# A nanobody on the helical face of an acyl carrier protein

The binder covered a largely helical surface of an acyl carrier protein from Cytophagales, where a strip of hydrophobic side chains ran between mostly acidic edges.

Target sequence: MNVISTYKRIITVFQQYGIKTTGIKKFATFYNDLKMDPVFVMGLIFELELVAKRELVDDQIAMVDSPAQLVTLLINARSENNMLL

Starting nanobody (VHH): EVQLVESGGGLVQPGGSLRLSCAASGFTVGDYFVGWFRQAPGQEREFVALIGSSDGSTDYSDSARGRFTISRDNAKNTVYLQMNSLKPEDTGVYFCAARARGGIASGGTRVYWGQGTQVTVSS

The two are predicted to dock like this:
């Protein structure tokens, strides 16, 4: 799956969770701004990993806080080797 | 040492019901996000349902919502998927998976997968 097709599918998953990814709203935090229960955030991560054909490691998952950051982690596989823990 | 073993799959007619079990060993299911995924022949694996570690909150895919129920029995260290009103499109191999919330380091796999159980819904 190429990057453009993967990105479109990622947006579709966000839409299924009712998460807006346009404009400033892509920086809204899942837990604090969007008030999402952890189970929905983890479900979203699972679905996005299936679409992107990539598994995030525990340190990356711990750092997930917004749609924009999550997309960056999923698309930039090689650049996400640096973990702050 | 960590294992997830699925059971309860089988052949059922449309409109029927099945209850899948995911028996866990090597970890406590209540401390993990545990979910069900499925894969039909020639298709990508897809999300079905997830149960959280805290108060047992649940998340469902659109195709499962209203028909399937995920639950947990901590005493048996087992997660269940009750599937009602089954349709031919529900046919596939159902996999159980578990993941800790981030910040837990291990030398092994971050997501643990079972081997799968076959569900066939045919008229």
């Amino acid at each position: 799956m190429n990057v453009i097709s993967t990105y479109k599918r990622i947006i579709t998953v966000f839409q299924q969770y009712g998460i807006k990814t346009t404009g400033i709203k892509k920086f809204a935090t899942f837990y604090n701004d969007l008030k999402m229960d952890p189970v929905f955030v983890m479900g979203l991560i699972f679905e996005l990993e299936l679409v992107a054909k990539r598994e995030l490691v525990d340190d990356q998952i711990a750092m997930v806080d917004s749609p924009a950051q999550l997309v960056t982690l999923l698309i930039n596989a090689r650049s996400e080797n640096n973990m702050l823990l | 040492e960590v294992q997830l073993v699925e059971s309860g799959g089988g052949l059922v007619q449309p409109g029927g019901s099945l209850r899948l079990s995911c028996a866990a060993s090597g970890f406590t299911v209540g401390d993990y996000f545990v979910g069900w995924f499925r894969q039909a022949p020639g298709q990508e694996r897809e999300f079905v349902a997830l149960i959280g570690s805290s108060d047992g909150s649940t998340d469902y895919s659109d195709s499962a919502r209203g028909r399937f129920t995920i639950s947990r029995d901590n005493a048996k260290n087992t997660v269940y998927l009750q599937m009602n009103s089954l349709k031919p499109e529900d046919t596939g191999v159902y996999f159980c998976a578990a993941r800790a919330r981030g910040g837990i380091a291990s030398g092994g796999t971050r997501v643990y997968w079972g081997q799968g159980t076959q569900v066939t819904v045919s008229s």

None of these binders was made or assayed, and all structures and binding effects are predictions. Residues are numbered sequentially along each chain rather than by an antibody scheme.

The target's strip comprised Pro38, Val39, Phe40, Met42 and Phe46, with Tyr17, Asp37, Glu49, Glu55 and Asp58 around it. The nanobody met it with all three CDR loops and part of its framework. Each step below was made on the baseline, the best design up to that point, and compared with it.

## CDR1 and CDR3 along the strip

Step 1 made F33L in CDR1, where Phe33 had rested on the target's Pro38, Val39 and Met42. Against the baseline, F33L likely lost on binding by a wide margin. The variant could not be placed reliably on the target. Leucine is also hydrophobic, so the loss suggested a need for the ring's breadth.

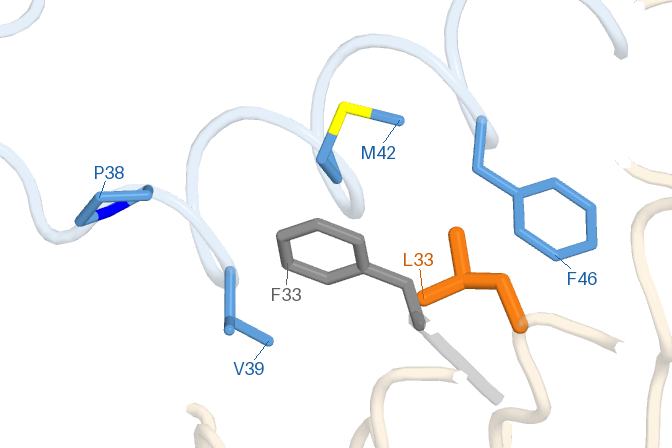
F33L beside target Pro38, Val39, Met42 and Phe46, with the old side chain gray, the new one orange and target residues blue. Dashes in these pictures mark polar contacts in a single prediction; the text counts only contacts that most of the models share.

Step 2 made G103T in CDR3, whose Gly103 had grazed the target's Asp58 and Ala62. Predicted affinity decreased relative to the baseline, and the binding geometry became uncertain. A branched threonine may have crowded the loop or restricted a turn that glycine allowed.

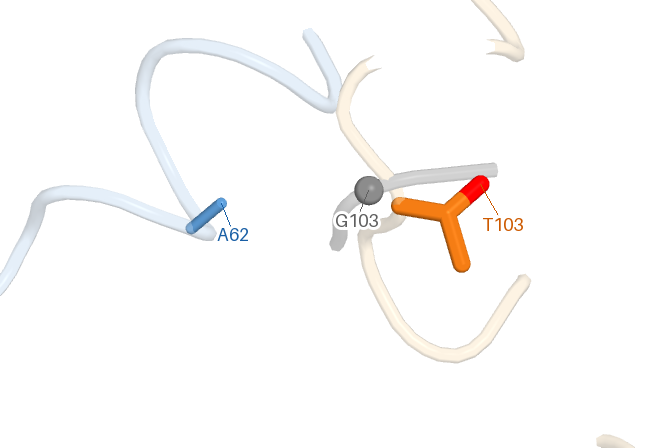
G103T beside target Ala62.

## The CDR2 edge and the central patch

Step 3 combined S57N in CDR2 with G108Y in CDR3. Ser57 had hydrogen-bonded to the target's Asp37 and lain against Val39, while Gly108 had no lasting contact. Our calculations indicated that the pair favored complex formation, and it became the baseline. Asn57 kept both interactions and also packed against Asp37, probably through its longer reach. Tyr108 found no steady partner, although this step alone could not separate the mutations.

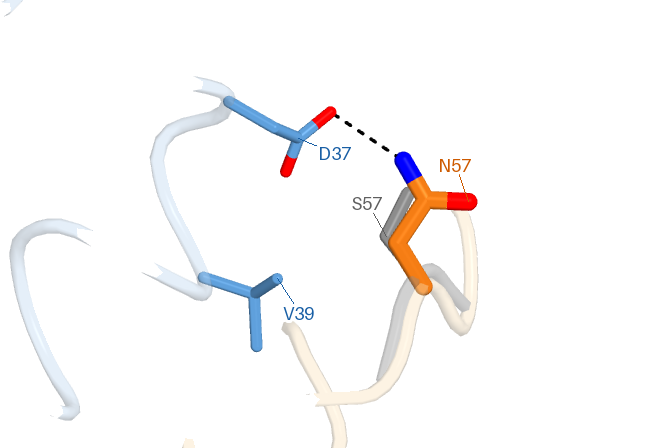
S57N beside target Asp37 and Val39.

Step 4 paired F33R with V111Y in CDR3. Phe33 had covered the target's Pro38, Val39 and Met42, and Val111 had touched its Phe46. With both applied, contact with the target was expected to weaken sharply. No dependable complex emerged. A charge on the hydrophobic strip, extra bulk beside Phe46, or both could have been responsible.

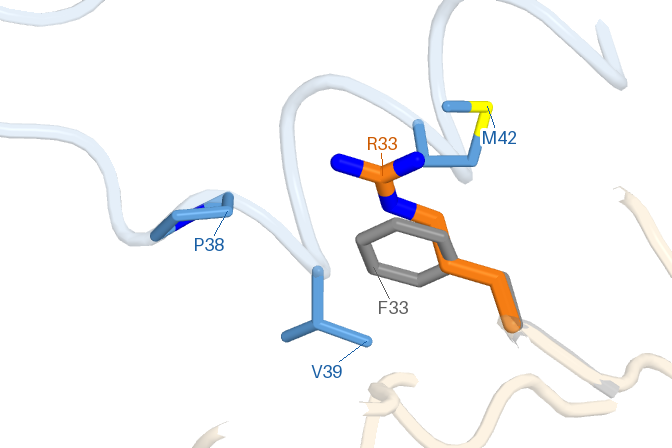
F33R, overlaid on the earlier pose, beside target Pro38, Val39 and Met42.

Step 5 made T58R in CDR2, where Thr58 had only brushed the target's Val39 and Phe40. The variant was predicted to bind about as tightly as the baseline, which kept its threonine. Arg58 made the same faint contacts, suggesting that this side chain had room but contributed little.

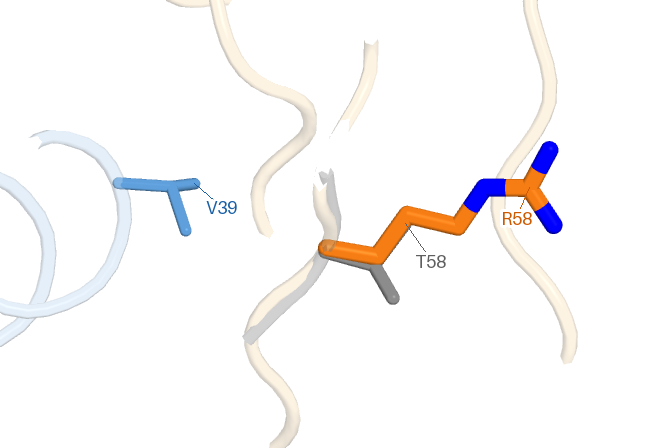
T58R beside target Val39.

Step 6 made R99P in CDR3. Arg99 had lain across the target's Met42, Phe46 and Ile61 and formed a salt bridge with Glu49. If R99P went ahead, the baseline was expected to remain much the better binder. The variant had no well-defined placement. Proline offers neither arginine's long aliphatic stem nor its charged tip, and it may also have distorted the loop.

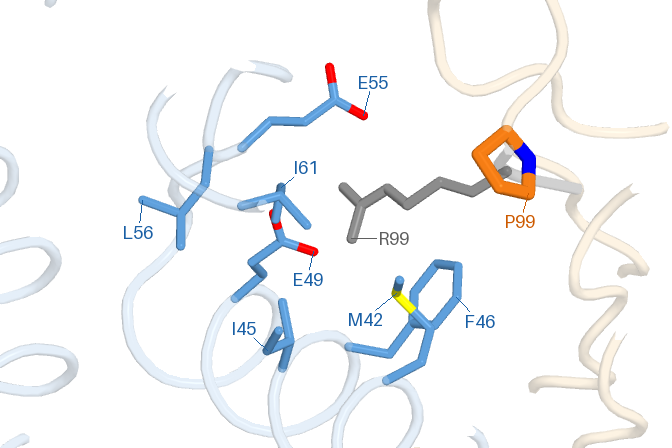
R99P, overlaid on the earlier pose, near target Met42, Phe46, Glu49 and Ile61.

Step 7 combined L50Y and D55N in CDR2 with R99Y. The binder's Leu50 had nestled against target Val39, Met42 and Phe46, its Asp55 had sat near the like-charged Asp37, and its Arg99 had bridged to Glu49. Against the baseline, the trio likely lost heavily on binding. Its contacts could not be assigned. Any relief of charge repulsion may have been outweighed by crowding at position 50 or by loss of the salt bridge.

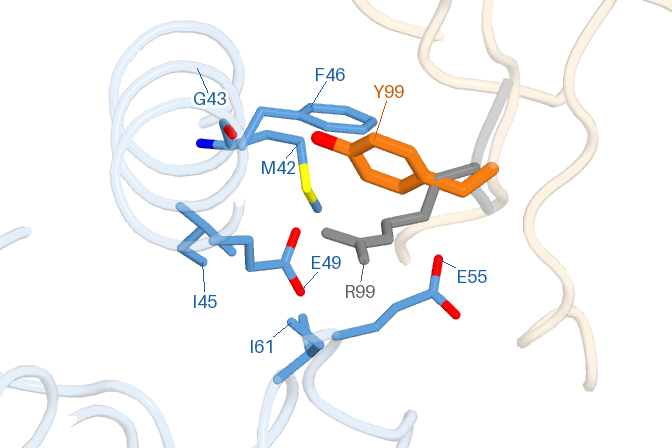
R99Y, overlaid on the earlier pose, near target Met42, Phe46, Glu49 and Ile61.

Step 8 made N57S, replacing the asparagine that had touched the target's Asp37 and Val39. Computed affinity fell relative to the baseline, so Asn57 stayed. Serine retained the hydrogen bond and the Val39 contact but no longer packed against Asp37. Because the binder's Tyr108 was unchanged, this comparison isolated a benefit of asparagine, plausibly that extra packing.

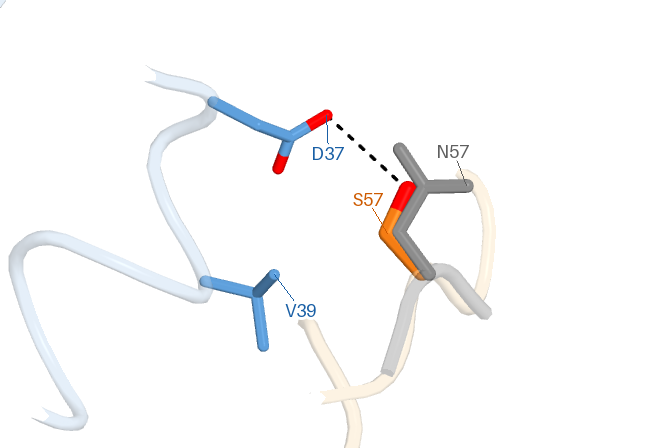
N57S beside target Asp37 and Val39.

## Around the target's Tyr17, Val39 and Phe46

Step 9 brought together I51L and D59Y in CDR2 and T109S in CDR3. The binder's Asp59 had hydrogen-bonded to target Tyr17 and packed against Tyr17, Val39 and Phe40. Its Ile51 had skimmed Val39, and its Thr109 had no stable contact. Calculations indicated that the set strongly disfavored complex formation. No trustworthy arrangement was found. Loss of the Tyr17 bond was a plausible cause, but the two conservative mutations could not be cleared.

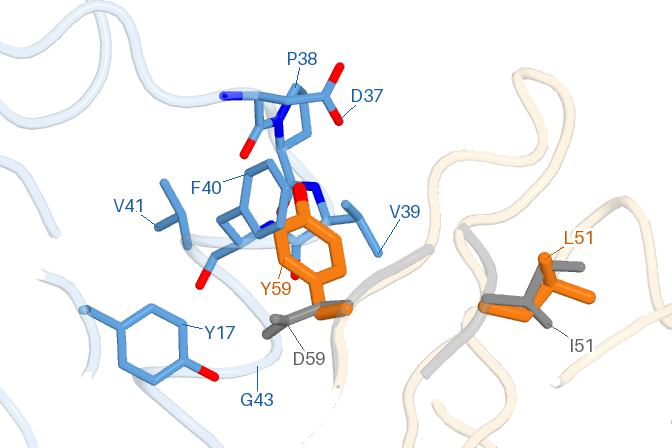
D59Y and I51L, overlaid on the earlier pose, near target Tyr17, Val39 and Phe40.

Step 10 made D59T alone, removing the same aspartate from beside the target's Tyr17. With it applied, binding was predicted to weaken greatly. Thr59 still met target Val39 and Phe40, but both the packing and the hydrogen bond with Tyr17 were gone. Threonine probably could not reach the phenolic hydroxyl, for which a carboxylate is a good acceptor.

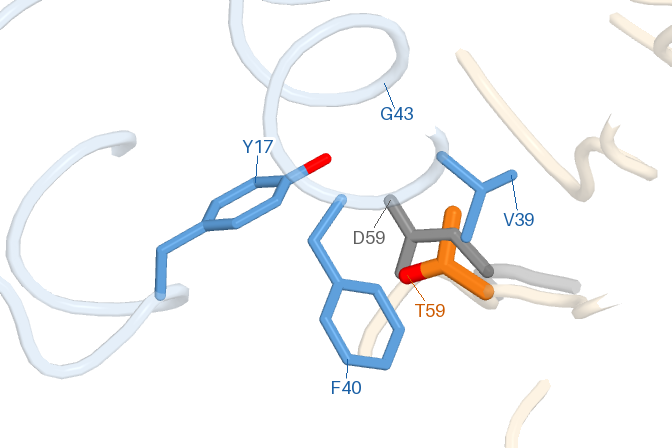
D59T beside target Tyr17, Val39, Phe40 and Gly43.

Step 11 paired L50F with V111T. The binder's Leu50 and Val111 had both touched target Phe46, with the leucine also reaching Val39 and Met42. The modelled variant bound far less tightly than the baseline and adopted no clear orientation. Phenylalanine may have overfilled the leucine's space, or threonine may have put a hydroxyl against a nonpolar surface.

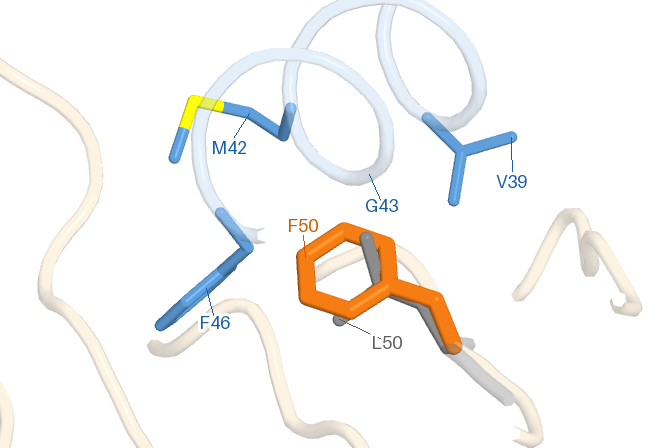
L50F beside target Val39, Met42, Gly43 and Phe46.

Step 12 combined F33K, T58L and R99I. Phe33 and Arg99 had shared the target's Met42, the arginine also pairing with Glu49, while Thr58 had lain at the fringe of Val39 and Phe40. Had these gone ahead, the baseline would have been by far the better predicted binder. No reliable structure showed why, though losing both the aromatic cover and the salt bridge could account for it.

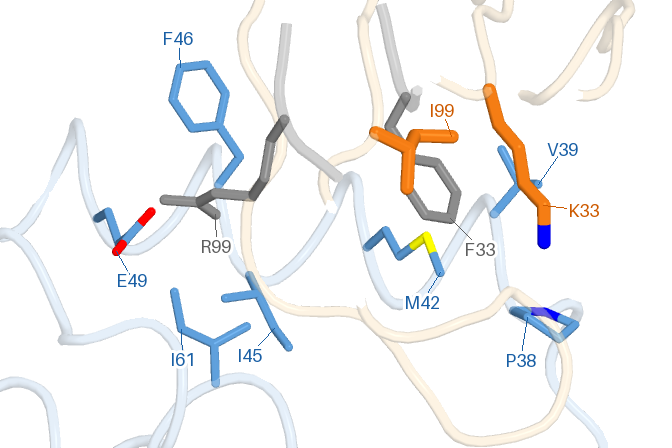
R99I and F33K near target Pro38, Val39, Met42, Phe46 and Glu49.

Step 13 made D59W at the aspartate that had contacted the target's Tyr17, Val39 and Phe40. Against the baseline, D59W likely lost by a large margin, and its position on the target was unresolved. The indole lacks the carboxylate's acceptor oxygens and was probably too bulky for the site.

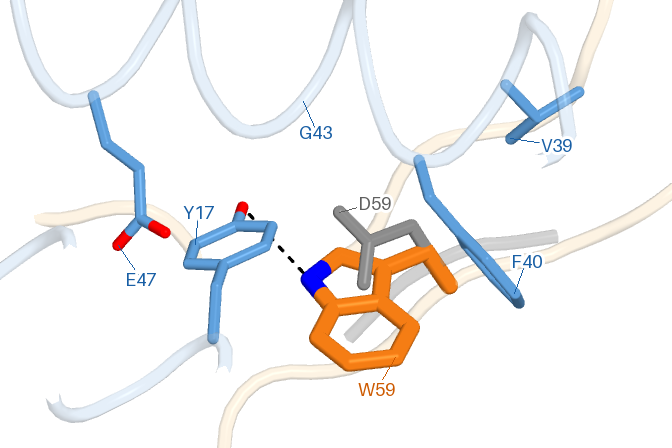
D59W beside target Tyr17, Val39, Phe40 and Glu47.

Step 14 coupled D59W with V111H, replacing partners of the target's Tyr17 and Phe46, respectively. Predicted affinity dropped far below the baseline, again without a credible binding mode. Since tryptophan alone had caused a large loss, little could be inferred about histidine.

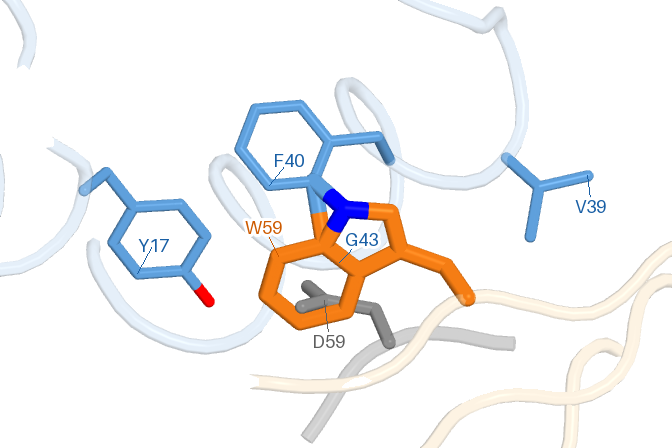
D59W beside target Tyr17, Val39, Phe40 and Gly43.

## CDR3 and the target's Glu55 to Ala62

Step 15 made R101D, G102P and Y108G in CDR3. Arg101 had lightly touched the target's Ile61 and Ala62, Gly102 had grazed Asp58, and Tyr108 had no consistent partner. Our calculations indicated that the combination favored complex formation, and all three mutations entered the baseline.

Pro102 now packed against target Ile61, while Asp101 made no steady contact. The restored Gly108 brushed target Asp58, and the unchanged Thr109 gained packing and a backbone hydrogen bond with that residue. Proline may have stiffened the loop while glycine let it settle closer, but no mutation could be credited alone.

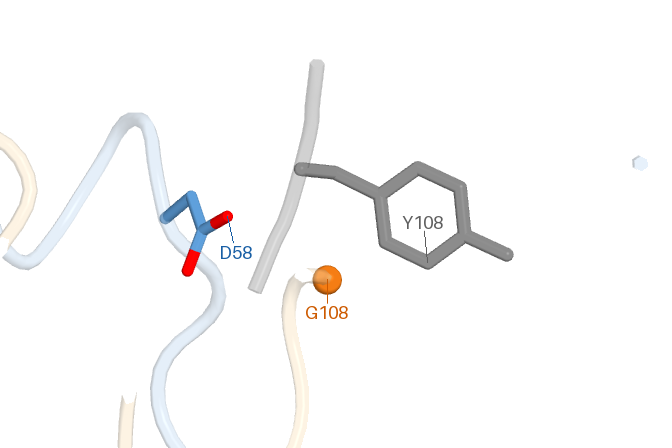
Y108G beside target Asp58.

Step 16 made V111A. In this baseline, Val111 had packed against the target's Phe46 and Glu55 and made a backbone hydrogen bond with Glu55. With V111A applied, contact with the target was expected to strengthen, and the variant became the baseline.

Ala111 kept only the Phe46 contact, but its neighbors adjusted. Arg110 came against target Glu55, Pro102 reached target Ala62, and Thr109 traded its packing on target Asp58 for a hydrogen bond between the two backbones. The smaller side chain probably allowed the whole loop to seat better.

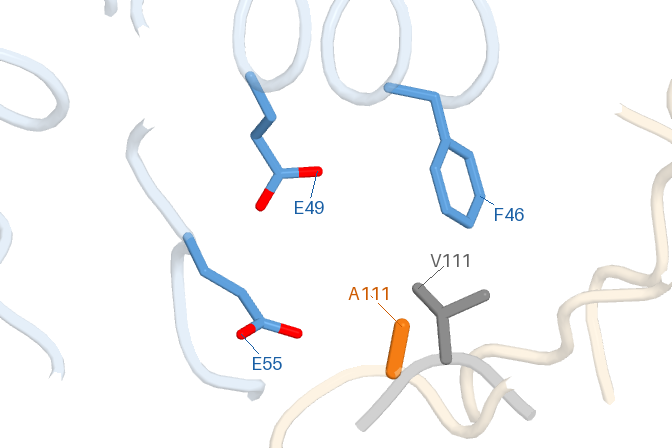
V111A beside target Phe46, Glu49 and Glu55.

Step 17 made T109Y, where Thr109 had held the target's Asp58 through backbone and side-chain hydrogen bonds. The variant was predicted to bind less tightly than the baseline and was not kept. Tyr109 packed against target Asp58 and Ile61, but only part of the hydrogen bonding survived. Elsewhere the binder's Ala97 gained contact with Phe46, while its Asn57, Arg99 and Pro102 lost packing on Val39, Ile61 and Ala62, respectively. The ring seemed to gain local contact at the expense of the wider fit.

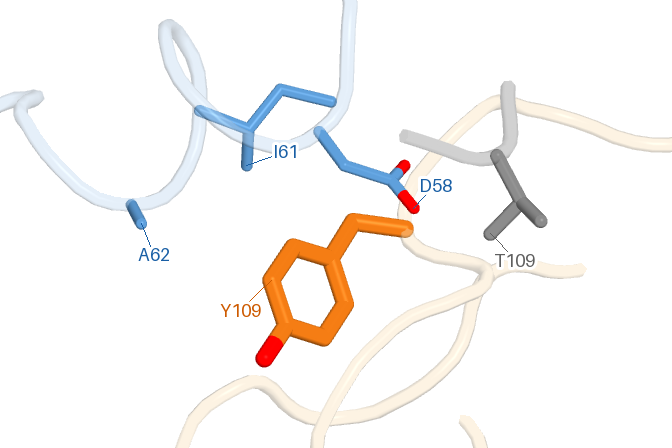
T109Y, with the old binder overlaid on the new pose, beside target Asp58, Ile61 and Ala62.

## The whole interface

The best design was the step 16 variant, which differed from the start by S57N, R101D, G102P and V111A. It was predicted to bind far better than the start, and its interface was modelled with confidence.

Final sequence: EVQLVESGGGLVQPGGSLRLSCAASGFTVGDYFVGWFRQAPGQEREFVALIGSSDGNTDYSDSARGRFTISRDNAKNTVYLQMNSLKPEDTGVYFCAARADPGIASGGTRAYWGQGTQVTVSS

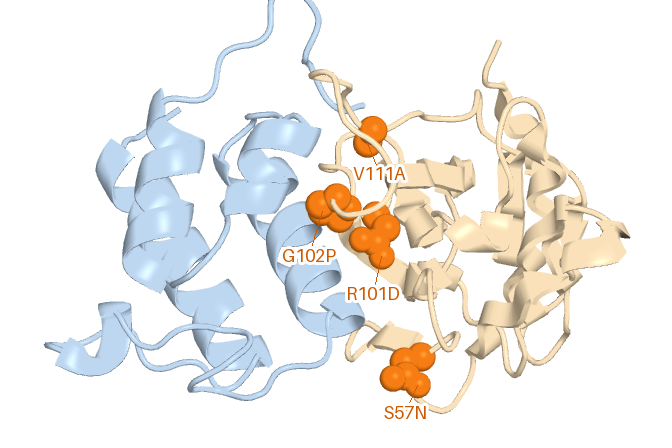
The final complex, with the target pale blue, the binder pale orange and the side chains that differ from the start as orange spheres.

Over the target's hydrophobic strip, the predictions favored a binder with aromatic Phe33, aliphatic Leu50, and Arg99, whose stem covered the strip while its charge met Glu49. The binder's framework contacts were never varied: Phe37 lay on target Phe46 and Leu50, Phe47 lay on Glu47, and Glu44 paired with Arg9 and Lys53.

At the edges, the predictions favored polar side chains of suitable reach, with Asn57 facing target Asp37 and Asp59 facing target Tyr17, while binder position 58 tolerated arginine. In CDR3 they favored Asp101, Pro102 and Gly108 as a set, Thr109 bonded to target Asp58, and a small Ala111 beside an Arg110 that paired with target Glu55. They argued against replacing the binder's Phe33, Asp59 or Arg99, against threonine at 103 or tyrosine at 109, and, from combined mutations only, against aromatic bulk at 50 or 111.